# Side-chain changes in a nanobody against rhamnose mutarotase

The target was rhamnose mutarotase from Basidiomycota.

Target sequence: MPASQPKRVCQIVKLKPESEAEYKQVHAAVWPGVLAAIERAHIVDYSIHYYSPLHLLIANFKYVGNDYEKDMKSVADDPDTQRWWKLTDGMQESFIEGATGSGKDIPWWQELEEVFRFEGQRYSSSD

Starting nanobody (VHH), numbered sequentially along the chain: EVKLVESGGGLVQPGGSLRLSCAASGFTVSDHPMGWYRQTPGKQRDLVADILVDGTTIYGDSVKGRFTISRDNTKNTVYLQMNSLKPEDTAVYYCAAAVYGEVITLYWGQGTQVTVSS

The two are predicted to dock like this:
């Protein structure tokens, strides 16, 4: 079955409680090079949500490219992103045993199973 | 409307200096992270320098000690002072801004060519 549907990724990681204020602060001023790497990788509609009772970070994005593995490698190879991850990895705890940081063989963020998707369409009104 | 306009590029001899300017409109430069990036044909844009809202600066490894990013809030302009230029600094230089509103939007200028040759 040829799936032309965009890939959607939802991932989780824990935020260290002592890093909550700093984490929110740096994400109000994300570096231009980090954003550029995300755009080059065909990632759109990227958000991170925080659920404080569980110290849970929830990342969600849509991928609209043609080669997910190649594009994710381009993100991992980006020097601005590597510097950024050294900062943010230190604030986080992975759910994945053996994980040591972002962009490595063992994933840092735990990907979640998608159990429902309804894309919906905005109906057209007479303009 | 957000706009970034670079200027100051040109031809310079090795060891020379240039100052690039990025005039911004539609937002206040001190309120948003900004930077300079460069690109040679066939390669990705590389970090030259970032200036963060709190004034923290970050430099690419190949330009540390030679280049300085700064901003002038009265002119709403970000600068890149490039000293001790080398042939490998030859590239198109782009100004970038991460402009924060309800969502973050990344803006780029049109680029300015810097050519370092003997």
């Amino acid at each position: 079955m040829p799936a032309s549907q965009p890939k959607r990724v939802c991932q989780i990681v824990k935020l260290k409680p002592e890093s909550e204020a700093e984490y929110k602060q740096v994400h109000a001023a994300v570096w231009p090079g980090v954003l550029a790497a995300i755009e080059r990788a065909h990632i759109v509609d990227y958000s991170i949500h925080y659920y404080s009772p569980l110290h849970l970070l929830i990342a969600n994005f849509k991928y609209v490219g043609n080669d997910y593995e190649k594009d994710m490698k381009s993100v991992a190879d980006d020097p601005d992103t590597q510097r950024w991850w050294k900062l943010t990895d230190g604030m986080q705890e992975s759910f994945i045993e053996g994980a040591t940081g972002s962009g490595k063989d063992i994933p840092w963020w735990q990907e979640l199973e998608e159990v429902f998707r309804f894309e919906g369409q905005r109906y057209s009104s007479s303009d | 409307e957000v706009k970034l306009v670079e200027s100051g590029g040109g031809l310079v001899q090795p060891g020379g200096s240039l100052r690039l300017s990025c005039a911004a409109s539609g937002f206040t430069v001190s309120d948003h992270p900004m930077g300079w990036y460069r690109q040679t044909p066939g390669k990705q844009r590389d970090l030259v320098a970032d200036i963060l809202v709190d004034g923290t600066t970050i430099y690419g490894d190949s330009v540390k000690g030679r280049f300085t990013i700064s901003r002038d809030n009265t002119k709403n302009t970000v600068y890149l002072q490039m000293n001790s230029l080398k042939p490998e600094d030859t590239a198109v230089y782009y100004c970038a801004a991460a402009v924060y509103g309800e969502v973050i939007t990344l803006y780029w200028g049109q680029g300015t060519q810097v050519t370092v040759s003997s």

All structures and outcomes here were computed, so they are plausible predictions that no experiment has checked.

## Design 1

Pro33Arg/Ala98Val was predicted to destabilize the complex severely relative to the starting nanobody, which remained the template. Pro33 in CDR1 had rested against target Ala29 and Pro32, and Ala98 in CDR3 against the same proline. The variant had no reliable binding pose, perhaps because the larger side chains crowded this spot.

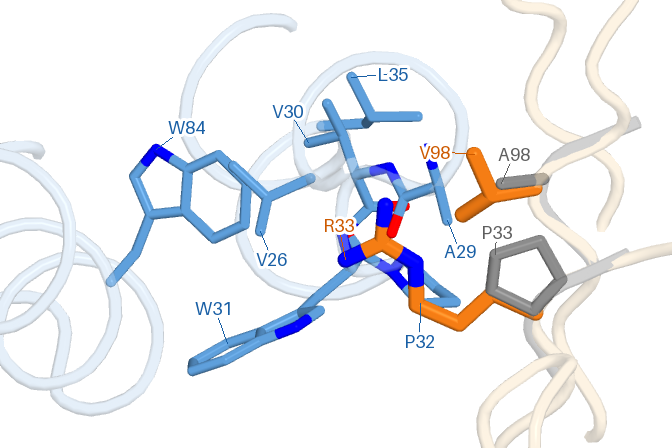
Pro33Arg/Ala98Val overlaid on the template's pose near target Ala29 and Pro32, with old side chains gray, new ones orange and target residues blue. Throughout, dashed lines are the polar contacts of just the one model drawn; the text goes by what most predictions agree on, which may be fewer bonds.

## Design 2

Tyr100Met/Leu106Tyr was a far poorer predicted binder. In the template's CDR3, Tyr100 lay against target Ala28, while Leu106 fitted among target Pro32, Leu35, Ala36 and Glu39. No convincing complex emerged. A tyrosine ring may have been too bulky for that helical patch, although either change could have been responsible.

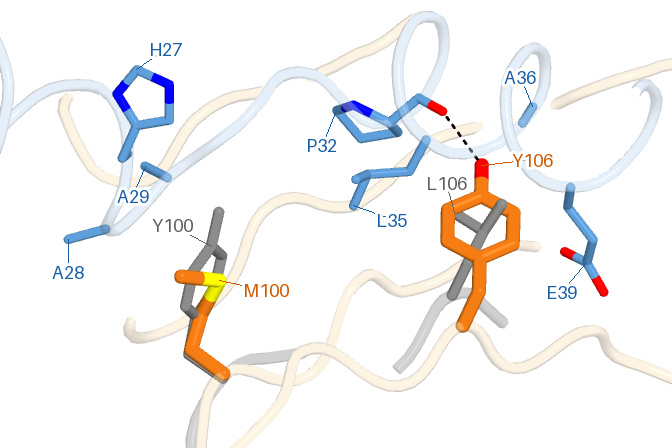
Tyr100Met/Leu106Tyr near target Ala28, Pro32, Leu35 and Ala36.

## Design 3

With Ala98Pro/Leu106Val, predicted affinity was much lower. Both original CDR3 residues had touched target Pro32, and the variant could not be placed with confidence. Proline restricts the backbone and valine has less reach than leucine, so either might have spoiled the fit.

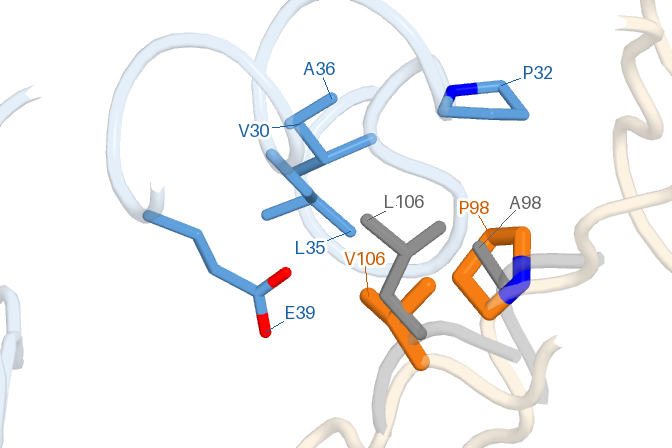
Ala98Pro/Leu106Val beside target Pro32, Leu35 and Ala36.

## Design 4

Leu52Phe/Ala98His was predicted to be highly damaging. Leu52 in CDR2 had leaned on target Trp31, and Ala98 on the adjacent target Pro32. With no trustworthy pose the cause stayed uncertain, but a histidine ring plausibly needed more room than alanine's site offered.

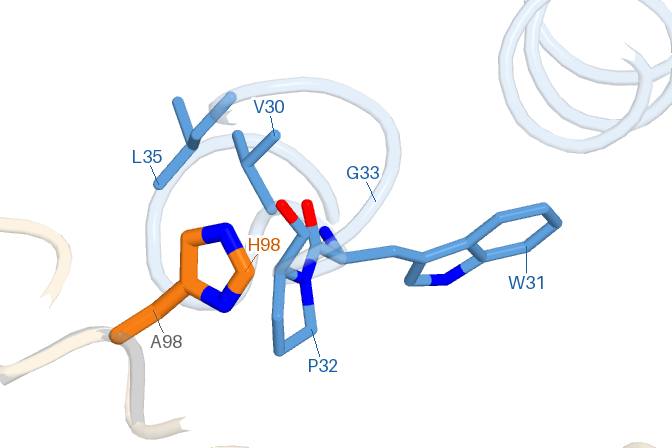
Ala98His overlaid on the template's pose near target Trp31 and Pro32.

## Design 5

The Gly35Gln/Leu106Ser variant was predicted to bind far more weakly. Gly35 in CDR1 had only grazed target Pro32, whereas Leu106 had covered the largely nonpolar helical patch. Glutamine added bulk and serine removed hydrophobic surface, either of which could explain why no dependable pose emerged.

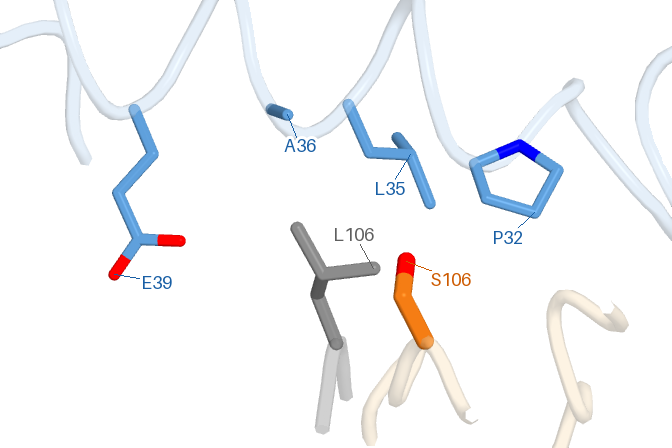
Leu106Ser facing target Pro32, Leu35, Ala36 and Glu39.

## Design 6

Ser30Gly/Glu102Gly was predicted to stabilize the complex and became the template. Neither position 30 in CDR1 nor 102 in CDR3 touched the target consistently, before or after. However, the binder's Ile104 gained a contact with target Val30. Glycine allows backbone shapes that other residues disfavor, so the loops may have settled more comfortably.

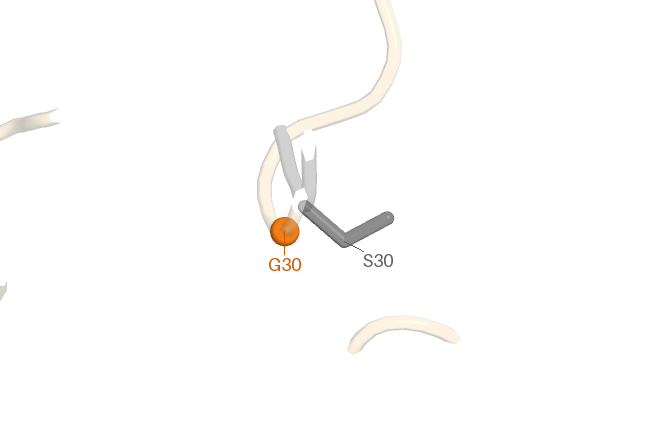
Ser30Gly, with no target residue near enough to show.

## Design 7

Predicted affinity for Gly35Ala/Val53Leu was lower than for the new template. Ala35 pressed on target Pro32 and Leu53 in CDR2 on target Ala29, where the smaller originals had hardly reached. Meanwhile, the binder's framework Tyr37 lost its contact with Pro32, suggesting that the added packing displaced a more useful interaction.

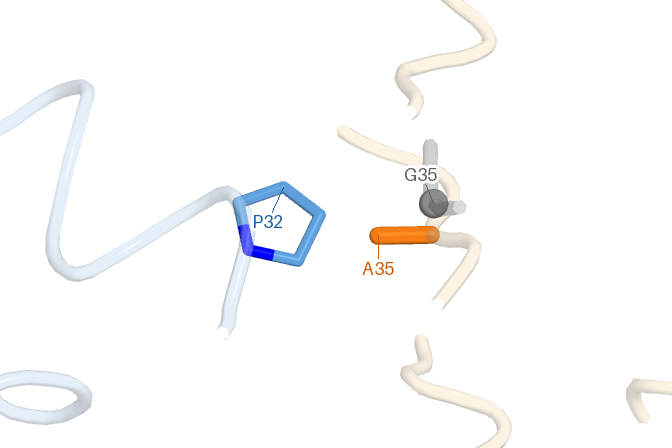
Gly35Ala next to target Pro32.

## Design 8

Val53Gly/Ile58Val was a poorer predicted binder. Both changes shortened CDR2 side chains: position 53 gave up its light touch on target Ala29, and position 58 switched from target Trp31 to Arg83. The binder's Tyr100 also came away from target Ala28. Reduced nonpolar packing was a likely cost.

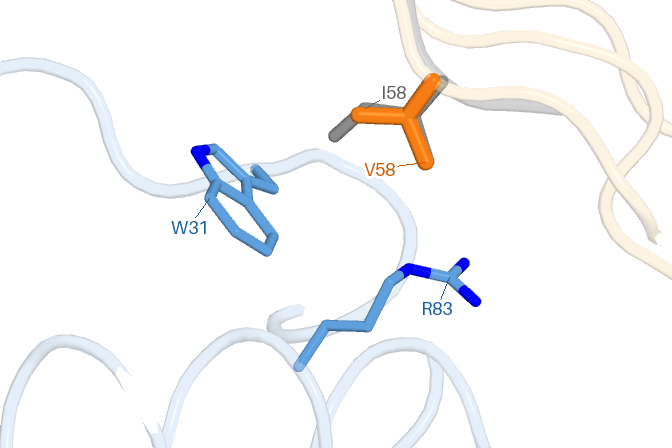
Ile58Val with target Trp31 and Arg83.

## Design 9

Asp50Tyr/Ile104Asp was predicted to destabilize the complex greatly. Asp50 in CDR2 had sat near the like-charged target Asp80, and Ile104 in CDR3 against target Val30 and Leu35. No credible pose remained. Any relief of repulsion was presumably outweighed by tyrosine's bulk or by placing a carboxylate beside hydrophobic residues.

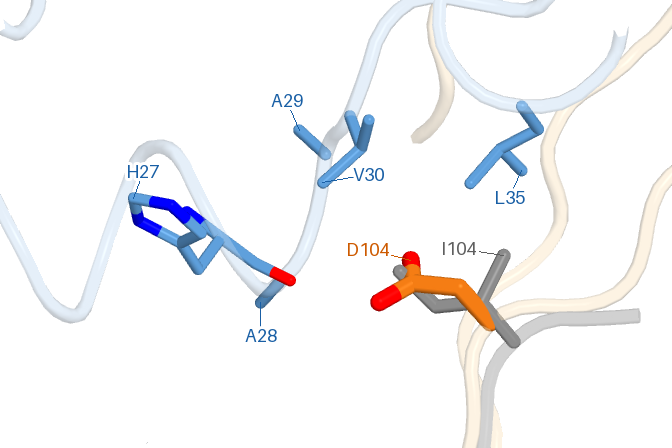
Ile104Asp near target Val30 and Leu35.

## Design 10

The Tyr100Lys/Ile104Thr variant was predicted to bind more tightly, and both changes were carried forward. Lys100 kept the contact with target Ala28, as lysine's long hydrocarbon stem can pack much as a ring does. Thr104 only brushed target Leu35, where isoleucine had met both Val30 and Leu35. These contacts did not explain the gain.

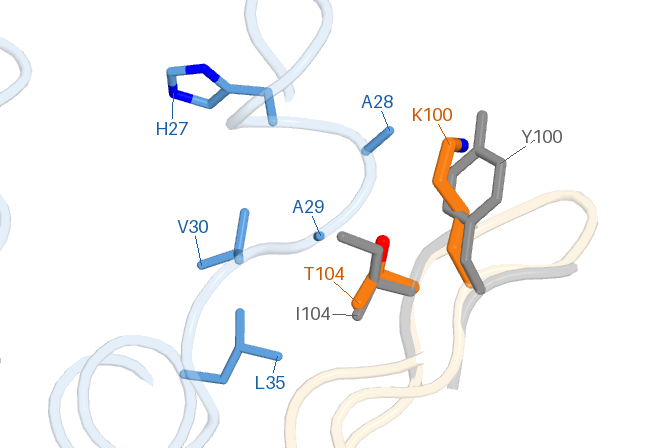
Tyr100Lys/Ile104Thr near target Ala28, Val30 and Leu35.

## Design 11

Gly35Asn/Lys100Asp was predicted to be damaging. Asn35 moved up against target Pro32, while the short Asp100 scarcely reached target Ala28. In the binder's framework, Tyr37 lost both its packing on Pro32 and its hydrogen bond to the target Gly33 backbone, and Gln44 lost its hydrogen bond to target Arg40. As in design 7, a side chain at position 35 seemed to compete with Tyr37.

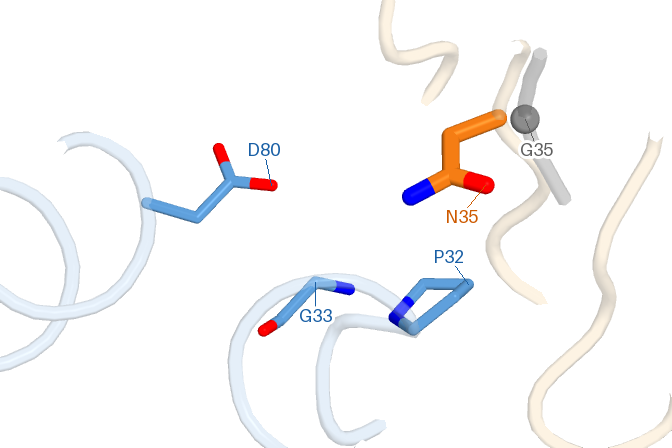
Gly35Asn with target Pro32, Gly33 and Asp80.

## Design 12

Met34Leu/Leu106Asp gave a much lower predicted affinity. Met34 in CDR1 had only skimmed target Pro32, but Leu106 had nestled against target Pro32, Leu35 and Ala36. The variant found no reliable placement. Burying a charge on that nonpolar surface was the likelier problem, though the changes were not tested separately.

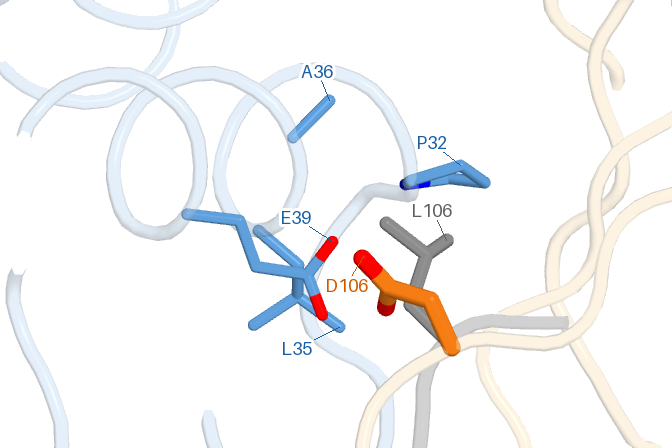
Leu106Asp overlaid on the template's pose beside target Pro32, Leu35 and Ala36.

## Design 13

With Leu52Arg/Val53Leu, the nanobody was predicted to bind more weakly. Arg52 still lay against target Trp31 but brought its positive charge near target Arg83, and the binder's Ile58 lost contact with Trp31. Leu53 again reached target Ala29, apparently without making up for the repulsion and lost packing.

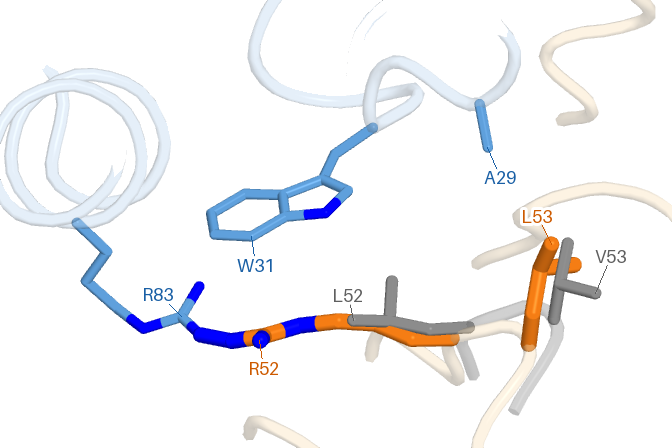
Leu52Arg/Val53Leu near target Ala29, Trp31 and Arg83.

## Design 14

Tyr59Asp/Gly101Arg was predicted to be advantageous and became the template. Neither position 59 in CDR2 nor 101 in CDR3 made lasting target contact in either version. Elsewhere, framework Asp61 regained the salt bridge to target Arg83 seen in the starting complex, while framework Trp108 left target Ala36. The benefit was probably indirect, perhaps through that salt bridge.

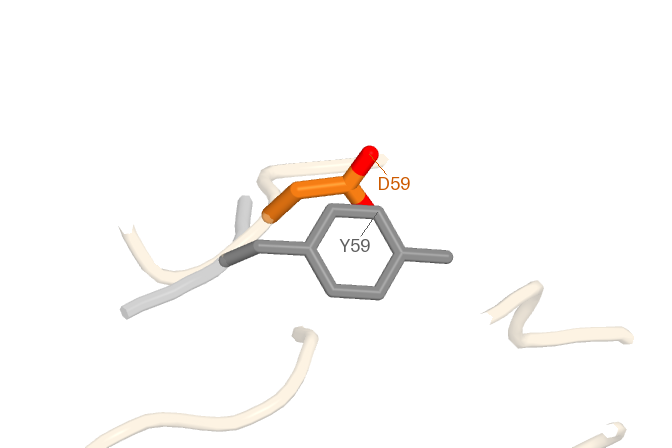
Tyr59Asp, with no target residue within drawing range.

## Design 15

Ile58Met/Thr104Val was a poorer predicted binder than the updated template. Met58 stayed on target Trp31, and Val104 packed more fully on target Leu35. The binder's Pro33 also met target Pro32, and its Asp59 gained a backbone hydrogen bond to target Arg83. Against these gains, binder Asp50 came close to target Asp80, and their repulsion may have tipped the balance.

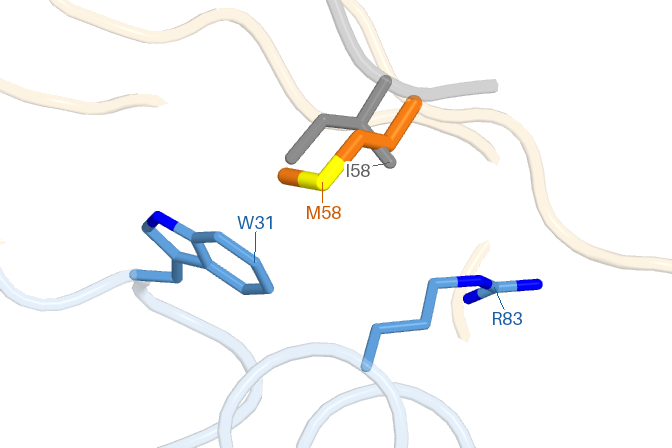
Ile58Met beside target Trp31 and Arg83.

## Design 16

Lys100Ser/Leu106Met was predicted to bind much more weakly. Ser100 replaced packing on target Ala28 with a hydrogen bond to its backbone, and Met106 kept leucine's partners, target Pro32, Leu35 and Ala36. Binder Pro33 and Ile58 gained contacts with target Pro32 and Arg83, respectively, but binder Asp50 again approached target Asp80. Repulsion and methionine's flexibility may have contributed, though the contacts hardly accounted for so large a drop.

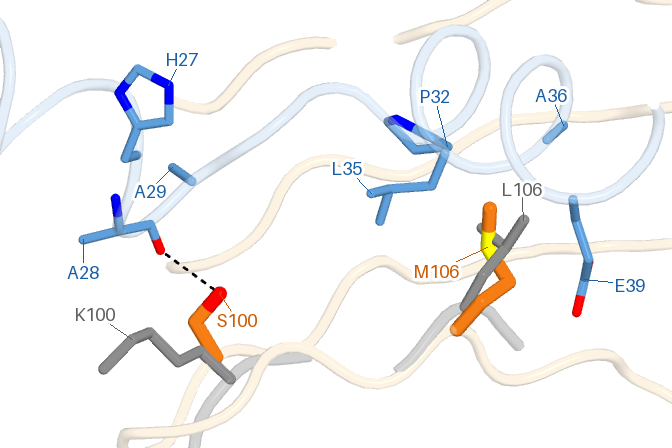
Lys100Ser/Leu106Met near target Ala28, Pro32, Leu35 and Ala36.

## What the predictions favored

Design 14 was the best overall and a far better predicted binder than the start. It carried Ser30Gly/Tyr59Asp/Tyr100Lys/Gly101Arg/Glu102Gly/Ile104Thr, and its interface was modelled with confidence.

Final sequence: EVKLVESGGGLVQPGGSLRLSCAASGFTVGDHPMGWYRQTPGKQRDLVADILVDGTTIDGDSVKGRFTISRDNTKNTVYLQMNSLKPEDTAVYYCAAAVKRGVTTLYWGQGTQVTVSS

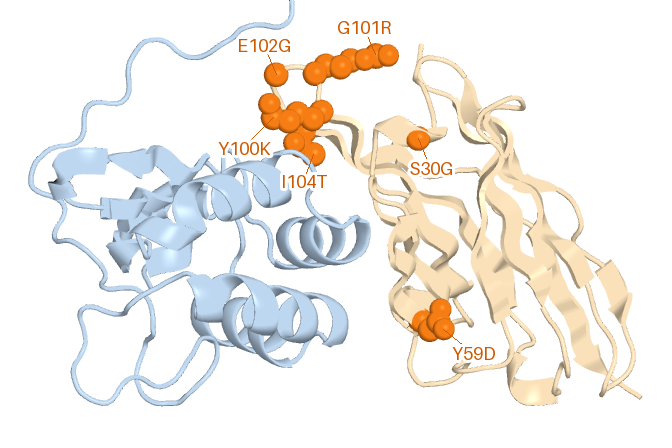
The final complex, with the target pale blue, the binder pale orange and side chains that differ from the start as orange spheres.

The predictions favored close nonpolar packing along the target from Ala28 to Ala36. On the binder, this meant Leu106 against target Pro32, Leu35 and Ala36, a small Ala98 beside Pro32, Pro33 on Ala29, and the aliphatic Leu52 and Ile58 on Trp31. Lys100 covered target Ala28. The framework supplied polar anchors, with hydrogen bonds from Tyr37 to the target Gly33 backbone and from Gln44 to target Arg40, and a salt bridge from Asp61 to target Arg83.

Because changes came in pairs, individual effects remained inferences. Still, every design that replaced binder Leu106 or Ala98 fared far worse, and every one that enlarged Gly35 lost ground. The predictions also argued against aspartate facing the nonpolar patch, and against like charges near target Asp80 or Arg83. They favored keeping the central packing intact while varying loop positions at or beyond the edge of the interface.